# Designing an antibody against YtxJ, mutation by mutation

The target is YtxJ, a redox-active protein of the bacillithiol system in Bacillales. The site combines a strand, several loops and parts of neighbouring helices, mixing charged and hydrophobic side chains.

Target sequence, possibly one domain of the protein: MKGYEEVTSVNQWKDILEESKKQQVLLLKHSTTCPVSAHAYREFTSFDSPIKTYLVKVIESRAVSNEIGNDLAIRHESPQVFLITNGNAIWSASHWKITKKEMEKAVESI

Starting antibody Fv: VH: QVQLVQSGAEVKKPGASVKVSCKGSGYTLTDYATHWVRQAPGQRLEWIGEIYPHLGLIKYNQKFKGRVTLTVDISASTAYMELSSLRSEDTAVYYCARERTYDSDITGIDIWGQGTLVTVSS VL: DVVMTQSPLSLPVTPGEPASISCRSSQSFNLNVGEEKLNWYLQKPGQSPQLLIYGASNRFSGVPDRFSGSGSGTDFTLKISRVEAEDVGVYYCMQEGYWHVTFGQGTKVEIK

The predicted pose of the binder on its target:
């Protein structure tokens, strides 16, 4: 079971950004063709997240991926995960640093 | 061997355009962002923009928006920067450089071209 | 834009002595715990810049261990434990965590 909702439109993203004002959300930028992203995806799906969890496919949903970068004011990387609260990324990790352990630590520290 | 080789020096008049080429070898161009950075005589490095063709990502420093166009010819492994409406203050050495933004823990702009002097004189 | 401010701008050094260069950003990088997107470059006279330190503290391949980087948030430091004659040039900090990439003014290191 994957435990995440895929984001495929800018409107979905804007709704998630508004939801982040009420509760924390976790979002992965994922590339379906990249070995590092495949590793990050396995770590991401193995994390039993206590918060709402989302994924965007950066190539298939480029407009969404770019809008996320604009709204959070953070340079694009892939794979990249964000912990989002009140419309801001308060933690992120990229590439091989995307691990279940690091995501657990980030979520627990708030 | 990983290299970025840029086109030769150019002399331009104000109002003209310049197009600088940057040929990459020893790596797959689509695995990297290509940055463009300039340095006016005695001045700091100034970022112009980046292009990452695999992701459809092109970003410009807002200072240059409307005057700069970044393109890539993937089959020729060559990136291009075109700067229009040149002014004397655009006199600088223009660098291309690469950065891997995915599939690596090593980040930062790591390999730079040799630079292309563009002189804008009235 | 994120403004990167270096100090000092000029650093005359005696070979064999330590040197320290400060870089301060106008915005914090704490959002990226463990991934400070702050890099250090050396531009030797007449050359292209070369990467020394990435991610605030990681030495790039081939960089001597006399170079070290540290810092977080808004304050970052490059240290050279014992300056050698080949270390002369202009050192730049650079941030790439935010929308636009920006460089510091540069610190000119020269033998006095």
């Amino acid at each position: 079971m994957k435990g995440y909702e895929e984001v495929t439109s800018v409107n979905q993203w804007k709704d998630i950004l508004e939801e982040s004002k009420k509760q924390q959300v976790l979002l992965l930028k994922h590339s379906t063709t990249c070995p590092v992203s495949a590793h990050a995806y396995r770590e991401f799906t193995s994390f039993d997240s206590p918060i709402k969890t989302y994924l965007v496919k950066v190539i298939e949903s480029r407009a969404v991926s770019n809008e996320i970068g604009n709204d959070l004011a953070i340079r694009h990387e892939s794979p990249q995960v964000f912990l989002i609260t009140n419309g801001n990324a308060i933690w992120s990790a990229s590439h091989w640093k995307i691990t279940k352990k690091e995501m657990e630590k980030a979520v627990e520290s708030i | 061997q990983v290299q970025l080789v840029q086109s030769g020096a150019e002399v331009k008049k104000p109002g003209a355009s310049v197009k600088v080429s940057c040929k990459g070898s020893g790596y797959t161009l689509t695995d990297y962002a290509t940055h463009w950075v300039r340095q006016a005589p005695g001045q700091r490095l100034e970022w112009i923009g980046e292009i990452y063709p695999h992701l459809g990502l092109i970003k410009y420093n807002q200072k240059f928006k409307g005057r700069v166009t970044l393109t890539v010819d993937i089959s020729a492994s060559t990136a291009y920067m075109e700067l229009s409406s040149l002014r004397s203050e655009d006199t600088a050495v223009y660098y291309c450089a690469r950065e891997r933004t995915y599939d690596s823990d090593i980040t930062g702009i790591d390999i730079w071209g040799q630079g292309t002097l563009v002189t804008v004189s009235s | 834009d994120v403004v990167m401010t270096q100090s000092p701008l000029s650093l005359p050094v005696t070979p064999g002595e330590p040197a320290s260069i400060s870089c301060r950003s106008s915005q914090s990088f704490n959002l990226n715990v463990g991934e400070e997107k702050l890099n250090w470059y050396l531009q030797k006279p007449g050359q292209s810049p070369q990467l020394l330190i990435y991610g605030a503290s990681n030495r790039f391949s081939g960089v001597p261990d006399r170079f070290s980087g540290s810092g977080s948030g808004t304050d970052f430091t490059l240290k050279i434990s014992r300056v050698e004659a080949e270390d002369v040039g202009v050192y730049y900090c650079m941030q790439e965590g935010y929308w636009h990439v920006t460089f510091g003014q540069g610190t000119k290191v020269e033998i006095k």

All structures and binding effects here are computed predictions, not laboratory measurements. H: and L: mark the antibody's heavy and light chains, target residues have no prefix, and numbering runs sequentially along each chain. Each candidate is made from and compared with the parent, the best design so far.

## L:L31->I / L:E35->K

What do a leucine isomer and a charge reversal do in CDR-L1?

Result: The candidate comes out behind in the prediction. In the parent, L:L31 rests against I74 and I90 and pairs with the S92 backbone, while L:E35 lies near the similarly charged E77. Lysine might seem a better neighbour for E77, but the candidate has no reliable pose to explain the loss.

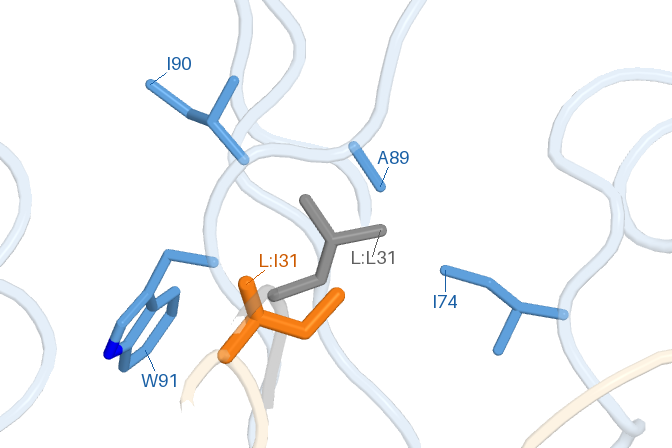
L:L31->I beside I74, I90 and W91, with the old side chain gray, the new one orange and target residues blue. Throughout, dashed lines are the polar contacts of just the one model drawn; the text goes by what most predictions agree on, which may be fewer bonds.

## H:H35->M / L:V33->Y

How do methionine in CDR-H1 and tyrosine in CDR-L1 fare?

Result: The pair is predicted to destabilize the complex and is dropped. H:H35 grazes R75 in the parent, and L:V33 sits against W91. Tyrosine may be too bulky there, though the new binding mode is too uncertain to tell.

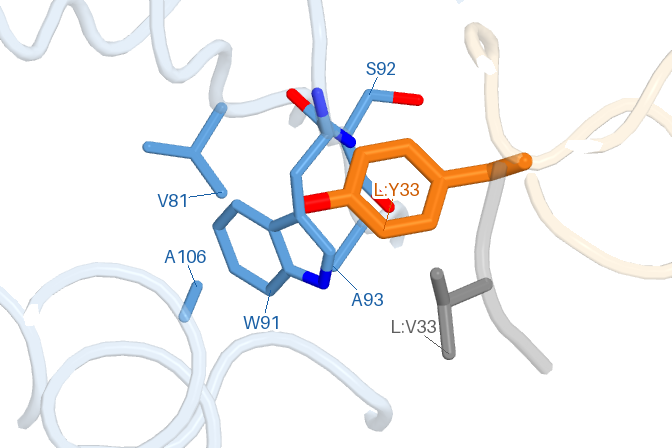
L:V33->Y laid onto the parent's pose, near W91, S92 and A93.

## H:D105->S / L:N32->I / L:E96->R

What happens when two acids and an amide are replaced?

Result: The prediction is about level, so the parent stays. H:S105 loses the aspartate's contacts with W96, and L:I32 bonds to S92 backbone to backbone. L:R96 gives up a salt bridge with R75 and puts positive charge beside it, but bridges to E77, which may compensate.

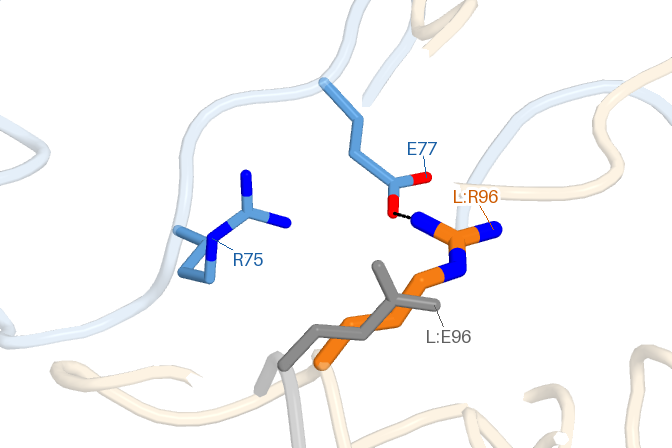
L:E96->R with R75 and E77.

## H:S104->A / L:E35->Y / L:W99->Y

What comes of alanine in CDR-H3 and two light-chain tyrosines?

Result: This combination falls behind in the prediction and is set aside. In the parent, the H:S104 backbone bonds to H95, L:E35 neighbours E77, and L:W99 lies against G69 and N70. Without a dependable new pose, the cause remains open.

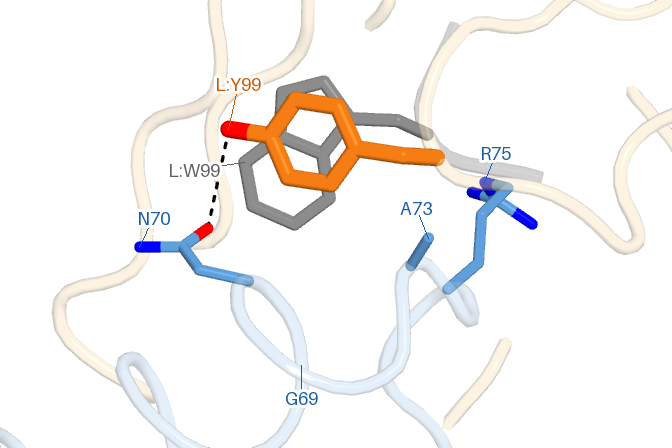
L:W99->Y near G69, N70, A73 and R75.

## L:E96->D

Does the length of this CDR-L3 acid matter?

Result: Predicted stability hardly changes, and the parent is retained. The shorter aspartate keeps the backbone hydrogen bond to R75 but loses the salt bridge and packing. That bridge appears dispensable here, perhaps because H:E50 and H:E99 also pair with R75.

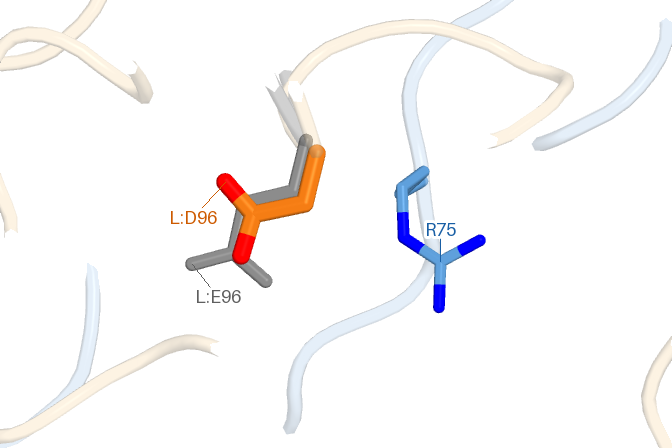
L:E96->D beside R75.

## H:L55->D

How does an acid fare in place of a CDR-H2 leucine?

Result: The mutation is predicted to stabilize the complex, and this candidate becomes the parent. Leucine only nestles against I59 and H76. Aspartate still touches I59, hydrogen-bonds to H76 and bonds to R62 through its backbone, suggesting that this partly polar patch suits a hydrogen-bond acceptor. Elsewhere, L:E35 gains a salt bridge with K97, while H:H54 loses its contact with I59.

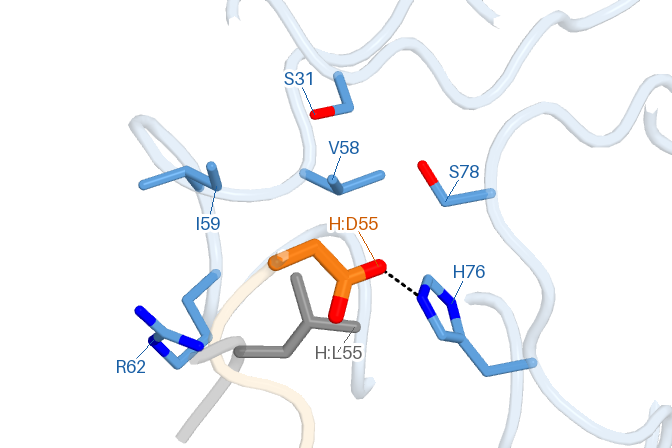
H:L55->D among I59, R62 and H76.

## L:L31->I / L:E35->D

What if isoleucine in CDR-L1 is paired with a shorter acid?

Result: The candidate comes out far ahead in the prediction, and both mutations carry forward. L:I31 keeps I90 and the S92 backbone bond but releases I74 and W91, while L:D35 loses the K97 bridge. These local losses do not explain the gain, which may arise elsewhere: H:K59 now bonds to N70, and L:W99 settles against R75 and H76. Neither mutation can be credited alone.

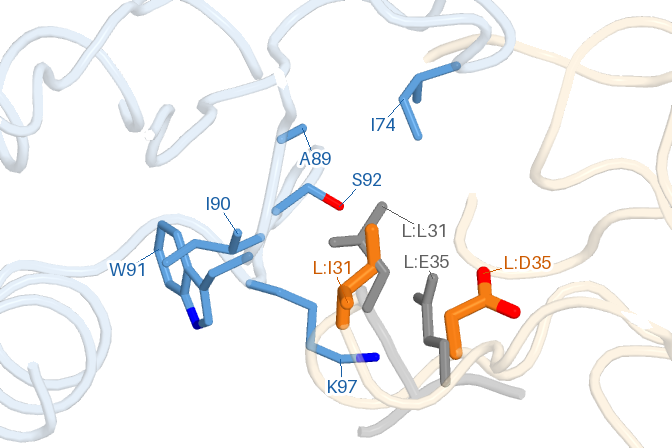
L:L31->I / L:E35->D with I74, I90, W91, S92 and K97.

## H:D55->S / H:G56->Y / L:G34->K

What follows when the CDR-H2 aspartate becomes serine and two glycines gain side chains?

Result: The trio is predicted to destabilize the complex greatly and is discarded. H:S55 loses the bonds to R62 and H76, although H:Y56 picks up R62 and I59. L:K34 touches K97 without glycine's backbone bond, and L:N32 loses its bond to S92. The new contacts apparently cannot replace the old hydrogen bonds.

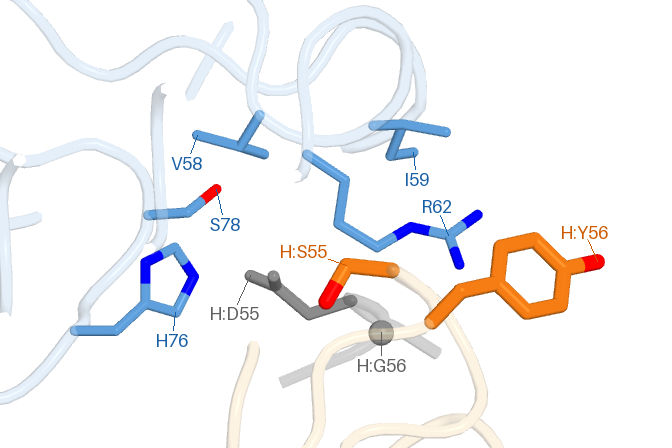
H:D55->S / H:G56->Y near I59, R62 and H76.

## L:I31->L / L:G34->Y / L:Y98->T

How does the light chain respond to regaining leucine, adding one tyrosine and losing another?

Result: In the prediction it comes out far behind, so the parent stands. L:L31 touches I74 and A89 in place of I90 and loses the S92 backbone bond. L:N32 and L:V33 also let go of S92 and W91, suggesting that CDR-L1 slips along the strand. L:Y34 keeps the backbone bond to K97, but the smaller L:T98 loses tyrosine's contact with I74.

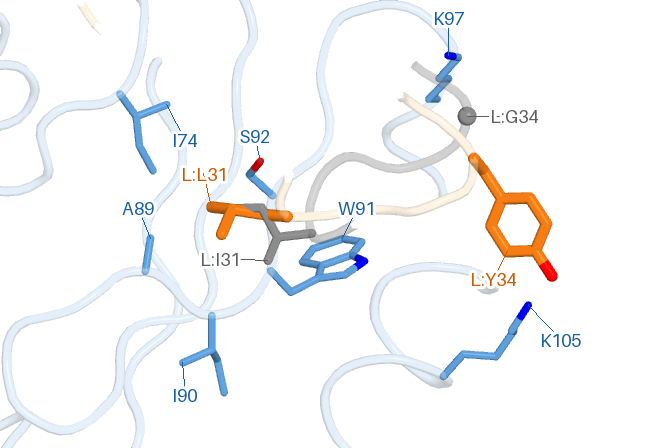
L:I31->L / L:G34->Y with I74, A89, I90, S92 and K97.

## H:E99->R

What does a single charge reversal in CDR-H3 do?

Result: It is predicted to destabilize the complex severely, and glutamate stays. A salt bridge with R75 gives way to two arginines pressed together, and L:E96 loses its own bridge to R75. Repulsion and lost charge pairing are the likely causes.

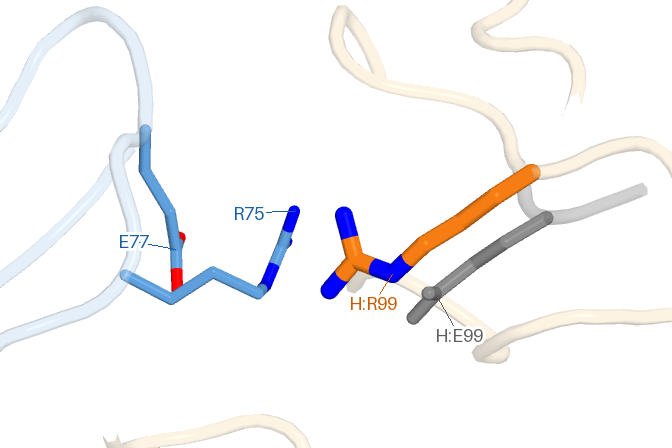
H:E99->R with R75 and E77.

## H:Y102->M

How does a flexible side chain compare with an aromatic ring in CDR-H3?

Result: The two come out about even in the prediction, leaving the parent unchanged. Tyrosine has no consistent target contact, whereas methionine reaches C34. That added contact seems worth little by itself.

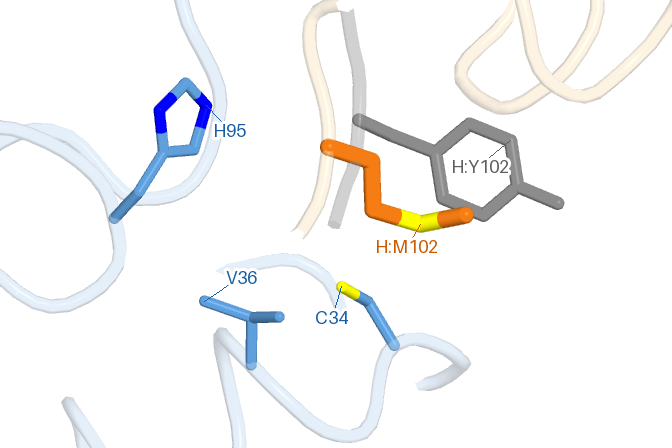
H:Y102->M near C34, V36 and H95.

## H:L57->F

Does an aromatic ring make a difference at this CDR-H2 position?

Result: The predicted effect is roughly neutral, and leucine remains. Both side chains lean on H76, and with phenylalanine H:D55 also touches I59. The position appears to accept either hydrophobic shape.

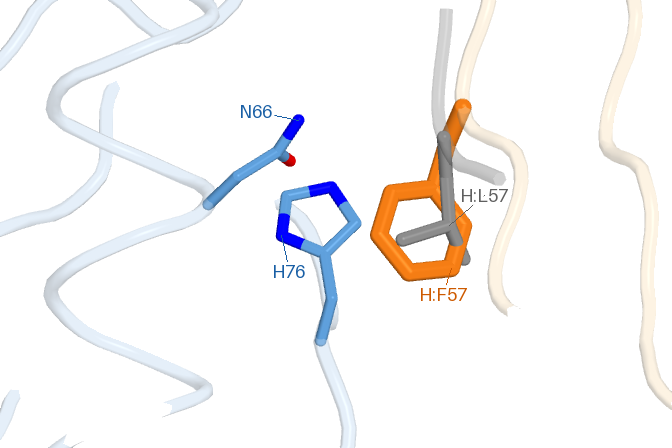
H:L57->F beside N66 and H76.

## H:D55->L / H:D103->S / L:I31->L

What if two original leucines return alongside a serine in CDR-H3?

Result: The candidate lands far behind in the prediction and is not kept. It alters the residues that bond to R62, H76 and S92, along with H:D103, which only brushes V36. The reversions are plausible causes, but no trustworthy pose emerges to check this.

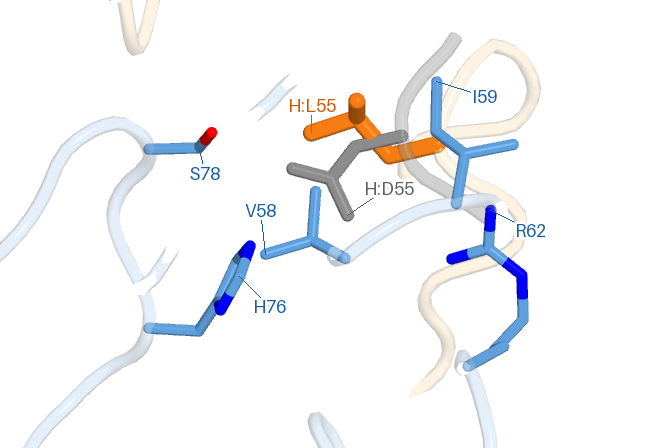
H:D55->L laid onto the parent's pose, near I59, R62 and H76.

## L:E96->N / L:W99->A / L:V101->P

How does CDR-L3 fare with asparagine, alanine and proline?

Result: Together they are predicted to destabilize the complex sharply, so the parent holds. L:A99 keeps the backbone bond to A73 but loses tryptophan's broad contact from A73 to H76. L:N96 trades the R75 salt bridge for a hydrogen bond, and L:P101, like valine, only skims R75. H:K59 also loses its bond to N70. Removing the large ring may contribute, though its effect is not isolated.

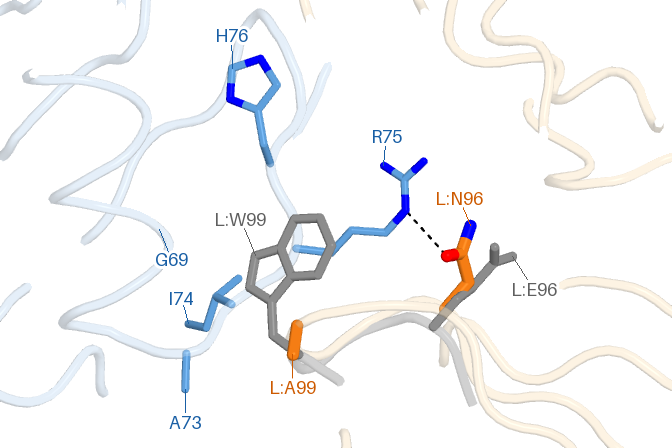
L:W99->A / L:E96->N with A73, I74, R75 and H76.

## H:Y102->M / H:D103->S / L:G97->L

What happens when the CDR-H3 methionine and serine join a leucine in CDR-L3?

Result: This candidate comes out ahead in the prediction, and all three mutations are kept. H:M102 again reaches C34. H:S103 lightly touches V36, as aspartate does, plus H95 and W96, while L:L97 preserves glycine's backbone bond with R75. Methionine alone is neutral, so the gain probably needs at least one of the other mutations, but the contacts do not show why.

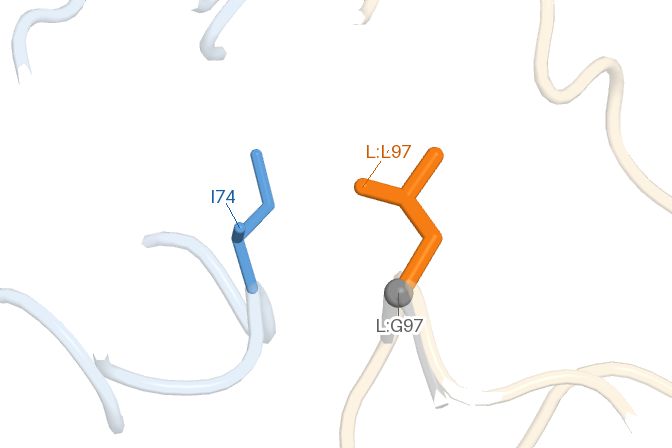
L:G97->L beside I74.

## The final design

That last candidate is the best overall and comes out far ahead of the start in the prediction, with a confidently modelled interface. It carries H:L55->D / H:Y102->M / H:D103->S / L:L31->I / L:E35->D / L:G97->L.

Final sequence: VH: QVQLVQSGAEVKKPGASVKVSCKGSGYTLTDYATHWVRQAPGQRLEWIGEIYPHDGLIKYNQKFKGRVTLTVDISASTAYMELSSLRSEDTAVYYCARERTMSSDITGIDIWGQGTLVTVSS VL: DVVMTQSPLSLPVTPGEPASISCRSSQSFNINVGDEKLNWYLQKPGQSPQLLIYGASNRFSGVPDRFSGSGSGTDFTLKISRVEAEDVGVYYCMQELYWHVTFGQGTKVEIK

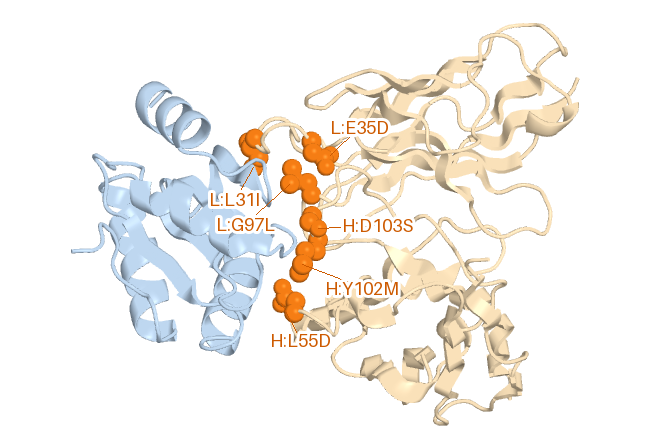
The whole final complex, with the target pale blue, the binder pale orange and side chains that differ from the start as orange spheres.

## What YtxJ wants from a binder

The predictions favor acids around R75, which pairs with H:E50, H:E99 and L:E96 in the final model. These positions are not interchangeable: arginine in place of H:E99 is very costly, whereas L:E96 tolerates substitution in the starting design. Nearby, the basic L:K37 complements E77.

At R62 and H76, they favor a small acid over leucine. H:D55 ends up salt-bridged to the first and hydrogen-bonded to the second, while H:L57 supplies hydrophobic contact that phenylalanine can also provide.

Along the strand from I90 to A93, the favored designs hold CDR-L1 close, with L:I31, L:N32 and L:V33 all bonding to S92 and the L:G34 backbone reaching K97. They pair the branched L:I31 with the short acid L:D35. In CDR-L3, they keep the aromatic L:Y98 and L:W99 against I74 and A73, and L:L97 is favored as part of a set with H:M102 and H:S103.

The clearest thing to avoid is positive charge in place of H:E99. Less certainly, because these mutations come in groups, the predictions also argue against enlarging L:V33 or L:G34, returning L:I31 to leucine, and shrinking L:Y98 or L:W99.